Client: The target is a methylated-DNA-(protein)-cysteine S-methyltransferase from Myxococcota: MAEPAGWAQFYRVVKRIPRGRVATYGQVALAAGKPGAARQVGYAMAALRGTRHAVPWQRVLGARPRGRAGISLLDPMGAAVQRALLEAEGVGFDAQGRVELAEFGWRGPRGAAGRATPPPAPAAPSRSRSRTRGSSGRTRTSRRAPR

The starting design is a 64-residue minibinder: ESYLDEYSAAELLRIYQKVLKPFIPFLDQIEKEGGKPSESIAAQIDFVIGFLGDAAEERLKKLQ

This is the structural model for those sequences.
């Protein structure tokens, strides 16, 4: 089925978001060469619902104040699925359901990330990393360290 | 190919259990009040049961 021009670019950007990282709709739009198209990214993610696809839509969140992001999906069960998928990837949520971008934000393909050093690539952070945690994860660029 | 391929069968089963269990009493309350789940709620339930359950089952088959 044909899709609006530019949506393929959104899907390609989202496919580059590693497991355990998140990006905002605005960050995806910017990385796709369409700054200001955050709403269109949202429409492109919504269009995937009910289809079989390989786009990790769960990693795209809405921007929130103070360098955070949150789930913007209004459907409560869909929102619960998105949160559970991200938690399985090791992404931490605070008490208000927000994610600290300094800790979990994707730096994008280039230059869109915040000032923090990127966290290590997600190599199944909930599974393949020893639960001793003393060997990594001490890079503190935020106060949101999921345990 | 699916975006769910990045999750193990155990992860998918835990997500299924974590997501579905809290909503079952909510659905029971709607039915007790003589209502039916909206089409949106029904579609979300089908998504969780069918898609996540099927993906977990496919992964379990690959372990054999």
């Amino acid at each position: 089925m044909a899709e609006p021009a530019g949506w393929a670019q959104f899907y390609r950007v989202v496919k580059r978001i590693p497991r355990g990282r998140v990006a905002t709709y605005g960050q995806v739009a910017l990385a796709a060469g369409k700054p200001g198209a955050a709403r269109q990214v949202g429409y492109a993610m919504a269009a995937l619902r009910g289809t079989r696809h390989a786009v990790p839509w769960q990693r795209v969140l809405g921007a929130r104040p103070r360098g955070r992001a949150g789930i913007s999906l209004l459907d409560p069960m869909g929102a619960a699925v998105q949160r559970a998928l991200l938690e399985a990837e090791g992404v931490g949520f605070d008490a208000q359901g927000r994610v600290e971008l300094a800790e979990f934000g994707w730096r994008g393909p280039r230059g869109a990330a915040g000032r923090a050093t990127p966290p290590p690539a997600p190599a199944a952070p909930s599974r393949s990393r020893s639960r001793t945690r003393g060997s990594s994860g001490r890079t503190r660029t935020s106060r949101r360290a999921p345990r | 190919e699916s975006y769910l391929d990045e999750y193990s069968a155990a992860e998918l089963l835990r997500i299924y259990q974590k997501v579905l269990k809290p909503f079952i009493p909510f659905l029971d309350q709607i039915e007790k009040e003589g209502g039916k789940p909206s089409e949106s709620i029904a579609a979300q339930i089908d998504f969780v049961i069918g898609f996540l359950g099927d993906a977990a089952e496919e992964r379990l088959k690959k372990l054999q």

Where does it sit?

Consultant: All structures and binding outcomes here are computed predictions, not measurements. The binder's two helices lie against the target helix running from P76 to E89. Its N-terminal loop reaches the target's H53 to R59 stretch and R19.

Client: The first step is E6V with F23L. The binder's loop residue E6 makes a salt bridge to target R59 and a backbone hydrogen bond to R19, and lies near E89. F23, in helix 1, rests on target P76 and M77. How is binding affected?

Consultant: Very negatively, in the prediction, with no reliable pose. Valine cannot form the salt bridge and leucine offers less surface, so either could be responsible.

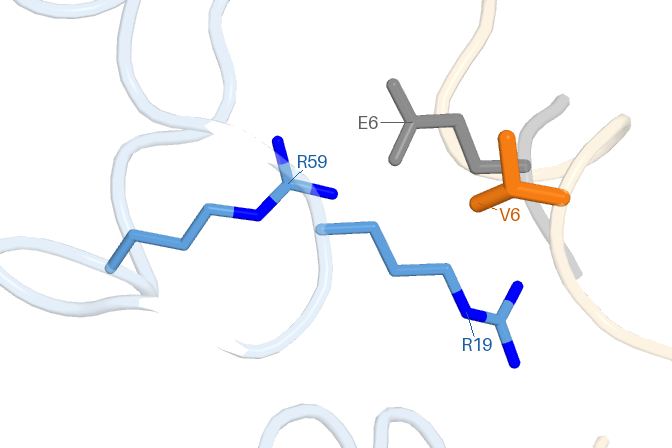
E6V beside target R19 and R59, with the old side chain gray, the new one orange and target residues blue. Dashes in these pictures mark polar contacts in a single prediction; the text follows the consensus of the predictions, so the two can differ.

Client: How would L4M with I15L change engagement? L4, in the binder's loop, grazes target L85, while I15, in helix 1, packs against target A84 and L85.

Consultant: Predicted engagement weakens greatly, and the binder finds no convincing placement. Both swaps stay hydrophobic, so shape may matter, though neither is tested alone.

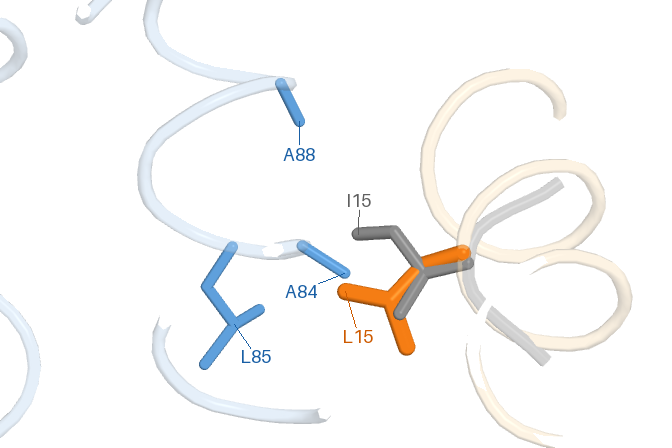
I15L with target A84, L85 and A88.

Client: Next, S2N with I15Y. The binder's S2 only brushes target H53 and A54, and I15 sits on A84 and L85. Would this variant bind less well than the running best?

Consultant: Yes, far less well by prediction, again without a trustworthy pose. Tyrosine may be too bulky for that spot on the target helix, although S2N could contribute.

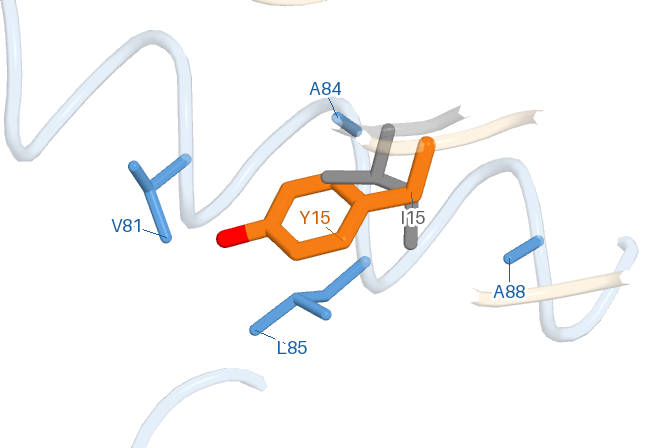
I15Y with target V81, A84, L85 and A88.

Client: Neither D5, in the binder's loop, nor L60, in helix 2, has steady contact with the target. Does D5S with L60K improve affinity?

Consultant: Yes, predicted affinity improves greatly, and this becomes the running best. The new residues make no steady contact either. Elsewhere, binder K18 gains packing on target A84, F26 settles on M77, and Q44 hydrogen bonds to the M77 backbone. Binder V19 leaves target A80, and I45 leaves M77. The effect looks indirect, perhaps through loop shape or overall charge.

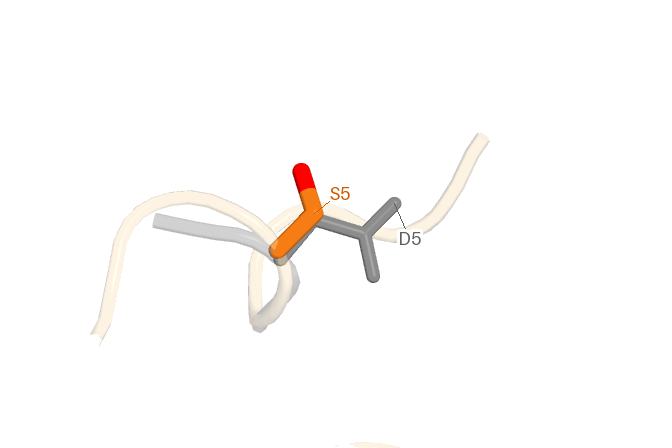
D5S, with no target residue near enough to draw.

Client: Now Y3F with L4F. The binder's Y3 pairs its backbone with target H53, packs along H53, A54, V55, W57 and Q58, and hydrogen bonds to W57. L4 skims target L85. Is this a worse binder?

Consultant: Yes, it is predicted to bind much worse, with no dependable pose. Losing the tyrosine hydroxyl may cost the W57 bond, and a second ring might crowd the loop.

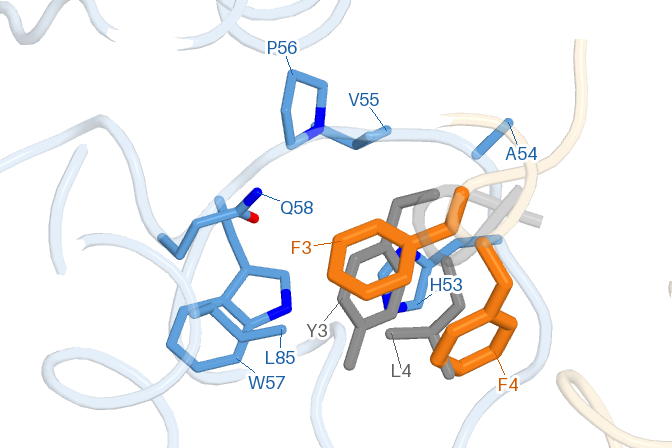
Y3F and L4F with target H53 through Q58 and L85.

Client: The binder's K18, in helix 1, lies against target A84 and forms a salt bridge with E87. F47, in helix 2, packs on target R49, G78 and V81. Is K18Y with F47R a help, a hindrance or neither?

Consultant: A large predicted hindrance, leaving the pose unresolved. Tyrosine gives up the salt bridge, and arginine would bring positive charge next to target R49 and nonpolar V81. Both are plausible causes.

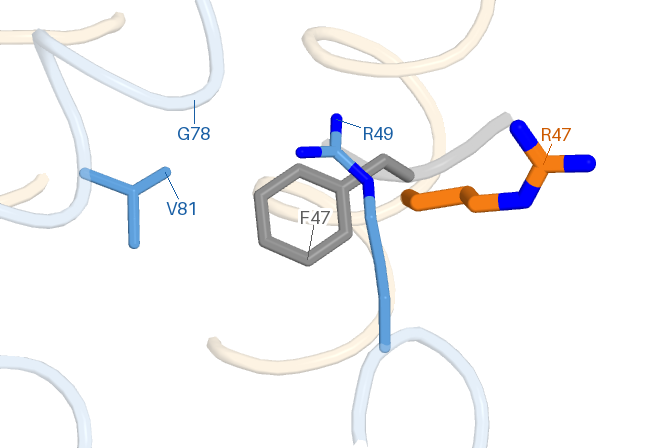
F47R, laid onto the earlier design's pose, with target R49, G78 and V81.

Client: How is binding affected by Y3F, E11D and F47I? Binder Y3 has its W57 bond, E11 in helix 1 pairs with target R19, and F47 covers R49, G78 and V81.

Consultant: The predicted effect is strongly negative, and the pose shifts. F3 keeps the backbone pairing and packing but loses the hydrogen bond to target W57. D11 touches target A88 instead of bridging to R19, and I47 only grazes G50 and T51. Binder V19 and L20 pick up packing, while I15, K18 and F26 lose some. Each mutation removes an interaction, so the blame cannot be assigned.

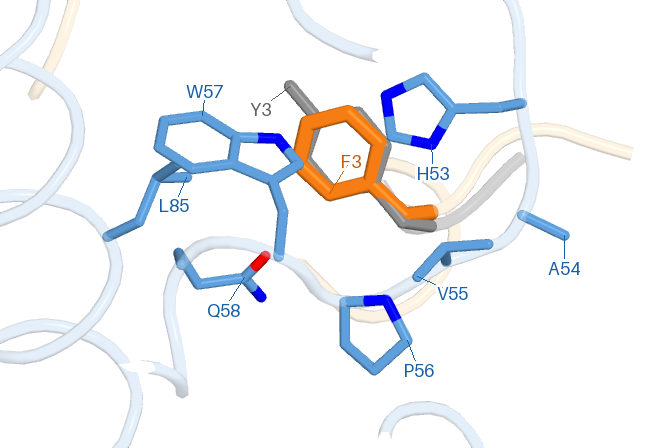
Y3F with target H53 through Q58 and L85.

Client: L13K and P22A both fall in the binder's helix 1. L13 has no steady target contact, and P22 hardly reaches target M77 and A80. How would they change engagement?

Consultant: They strengthen it in the model, and both are carried forward. A22 now packs on target M77, while K13 stays off the interface. Replacing proline may regularize the helix, and lysine may suit an exposed position.

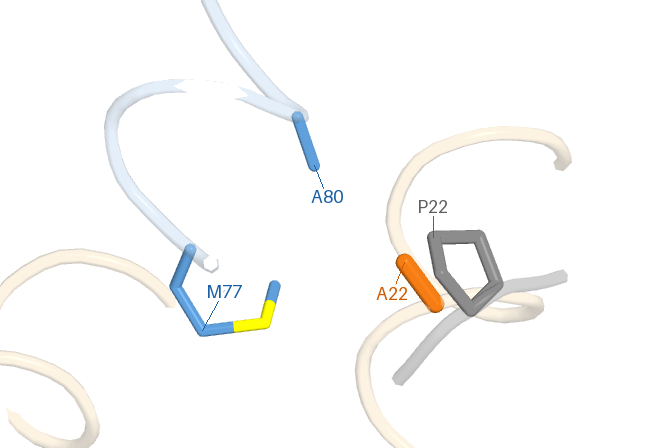
P22A with target M77 and A80.

Client: S5D, K13L and A22P restore three starting residues. Of the binder's current three, only A22 touches the target steadily, at M77. Would this bind less well than the running best?

Consultant: Yes, the prediction is far poorer. None of the restored residues holds a steady contact. Binder F47 loses target W57 and F51 loses L85, despite a new salt bridge from binder E58 to target R52. K60 is still present, so it evidently cannot sustain the gains alone, which suggests S5 matters.

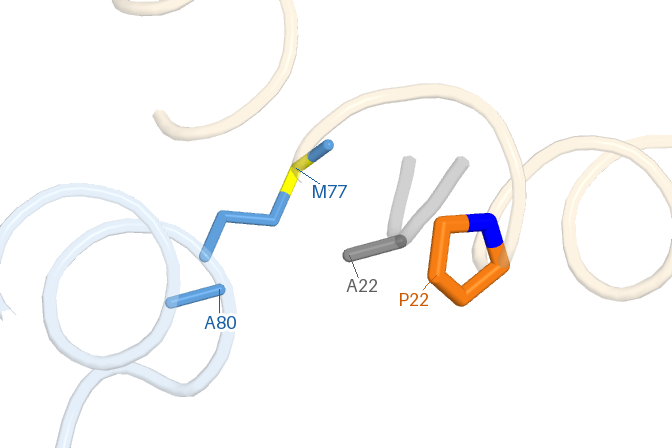
A22P with target M77 and A80.

Client: Does Y3T with V48F and E57D improve affinity? Binder Y3 packs on target H53, A54 and W57 and bonds to W57. In helix 2, V48 touches target M77 and E57 pairs with target R52.

Consultant: No, computed affinity drops sharply. T3 keeps the backbone bond to target H53 and lies on A54, V55 and P56, but loses W57. F48 still touches M77, and the shorter D57 loses the salt bridge. Those two losses are likely contributors.

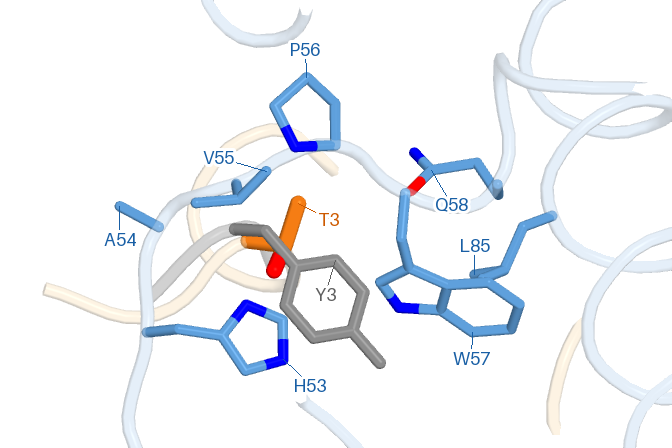
Y3T with target H53 through Q58 and L85.

Client: Consider K18F with F26A. Binder K18 touches target A84 and pairs with E87, and F26, in helix 1, rests on M77. Is this a worse binder?

Consultant: Yes, it is expected to bind worse. F18 packs on target A80 and A84 but gives up E87, and A26 scarcely reaches M77. Binder I45 regains M77, which apparently does not compensate.

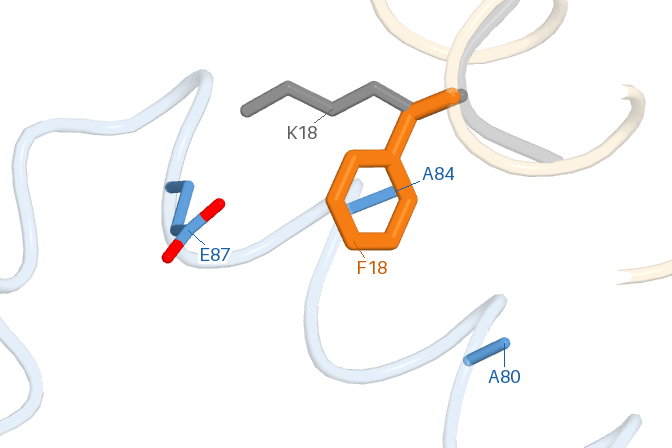
K18F with target A80, A84 and E87.

Client: What is your verdict on E1K with K18R? The binder's E1 brushes target R52, H53 and A54, and K18 has its A84 and E87 contacts.

Consultant: Neither help nor hindrance, as predicted, so the running best stays. R18 reproduces the packing and the salt bridge, and K1 only skims target H53 and A54. Preserving the main contacts probably explains the tie.

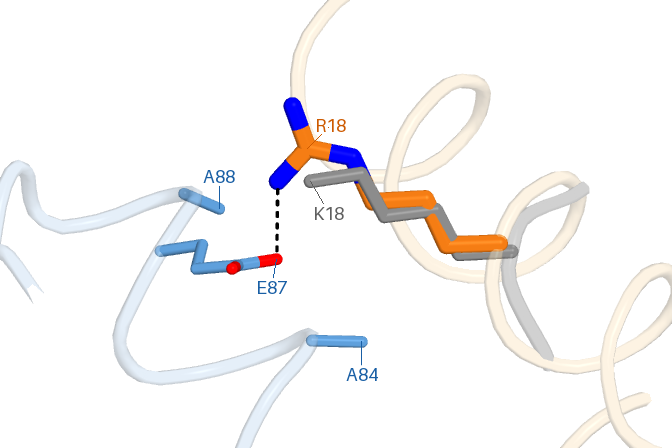
K18R with target A84, E87 and A88.

Client: In the binder's helix 2, Q44 packs on target D75 and M77 and hydrogen bonds to the M77 backbone. V48 also touches M77. How is binding affected by Q44F with V48L?

Consultant: Negatively, according to the model. F44 keeps target M77 but loses D75 and the hydrogen bond. L48 leaves M77 and just grazes V81, and binder F47 loses target W57. The start of a helix exposes backbone groups, which probably suits an amide better than a ring.

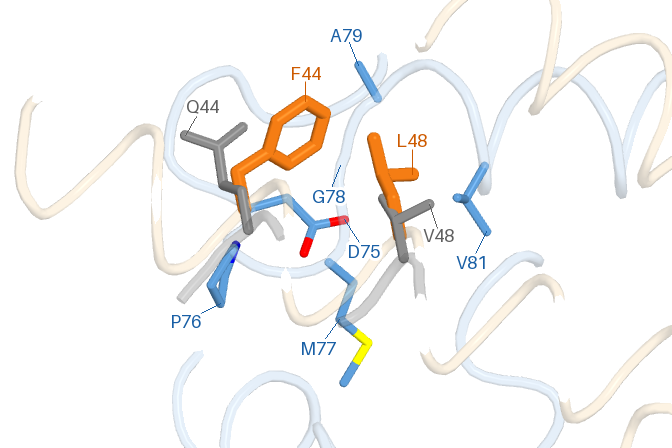
Q44F and V48L with target D75 through A79 and V81.

Client: How would I15V, V19A and F47L change engagement? Binder I15 covers target A84, L85 and A88, and V19, in helix 1, touches V81. F47 spans target R49, W57, G78 and V81.

Consultant: Modelled engagement weakens. V15 loses target A88, A19 barely reaches M77 and V81, and L47 keeps only R49, although binder E11 gains A88. All three side chains shrink, probably leaving the hydrophobic interface underfilled.

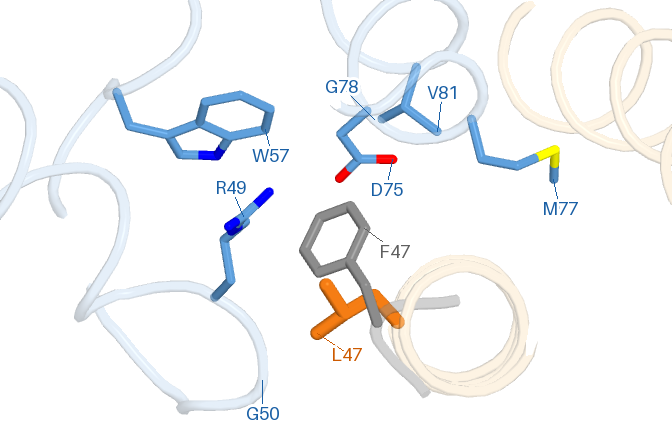
F47L with target R49, G50, W57, D75, M77, G78 and V81.

Client: Take K18Q, I41E and A55V. Binder K18 meets target A84 and E87, while I41 and A55, in helix 2, have no steady contact. Would this bind less well than the running best?

Consultant: No, it is predicted to bind better, and all three are kept. Q18 stays on target A84 and hydrogen bonds to E87, so a charge is not essential there. The binder's E41 and V55 remain off the interface. Binder Y3 gains target V55, while F47 loses W57. These contacts do not clearly explain the gain.

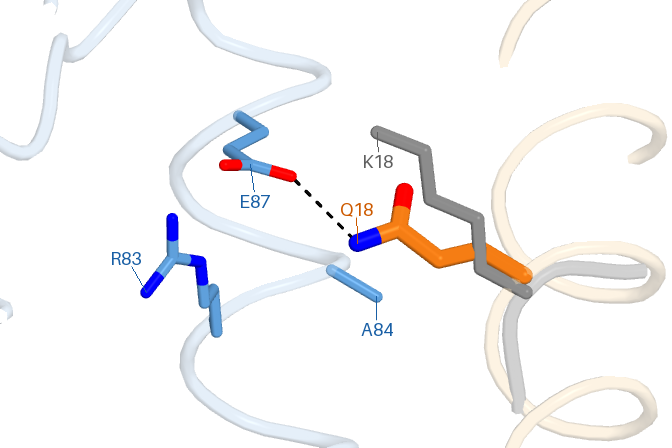
K18Q with target R83, A84 and E87.

Client: Does E1D with I15D and F26L improve affinity? Binder E1 skims target H53 and A54, I15 covers A84, L85 and A88, and F26 rests on M77.

Consultant: No, predicted affinity falls steeply, and no credible pose emerges. Placing aspartate against a nonpolar patch is the likeliest cause, though it is not isolated.

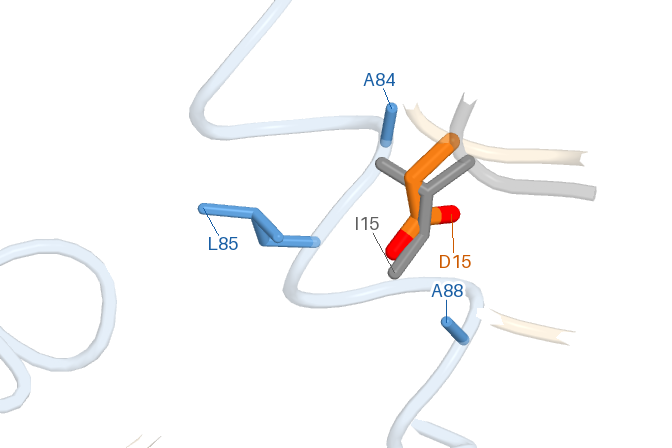
I15D with target A84, L85 and A88.

Client: Which design is best overall?

Consultant: The one carrying D5S, L13K, K18Q, P22A, I41E, A55V and L60K. It is predicted to bind far better than the start, with a confidently modelled interface: ESYLSEYSAAELKRIYQQVLKAFIPFLDQIEKEGGKPSESEAAQIDFVIGFLGDVAEERKKKLQ

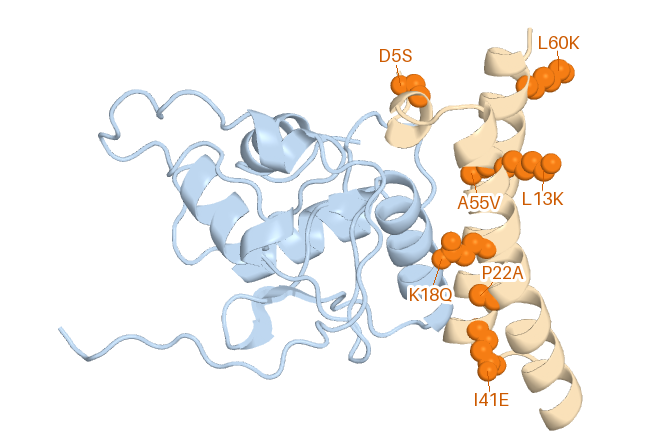
The whole final complex, with the target pale blue, the binder pale orange and side chains that differ from the start as orange spheres.

Client: What does this target want from a binder?

Consultant: The predictions favor hydrophobic cover along the target helix. Binder F23, F26 and V48 surround target M77, while V19, F47 and F51 meet V81, and I15 fits over A84, L85 and A88.

They also favor keeping the polar partners around that patch. Binder Y3 bonds to target H53 and W57, E6 to R59, Y7 to Q58 and E89, E11 to R19, and Q44 to the M77 backbone. Binder position 18 does well with glutamine, lysine or arginine reaching target E87. The gains come largely with mutations outside the core contacts, including serine at binder position 5 and alanine replacing proline at 22.

Every variant that replaces binder Y3, I15 or F47 fares worse in the predictions, as do those with aromatics at 18 or 44 or a smaller residue at 23 or 26. Those are the changes to avoid, bearing in mind that each comes with other mutations, so its individual cost is an inference.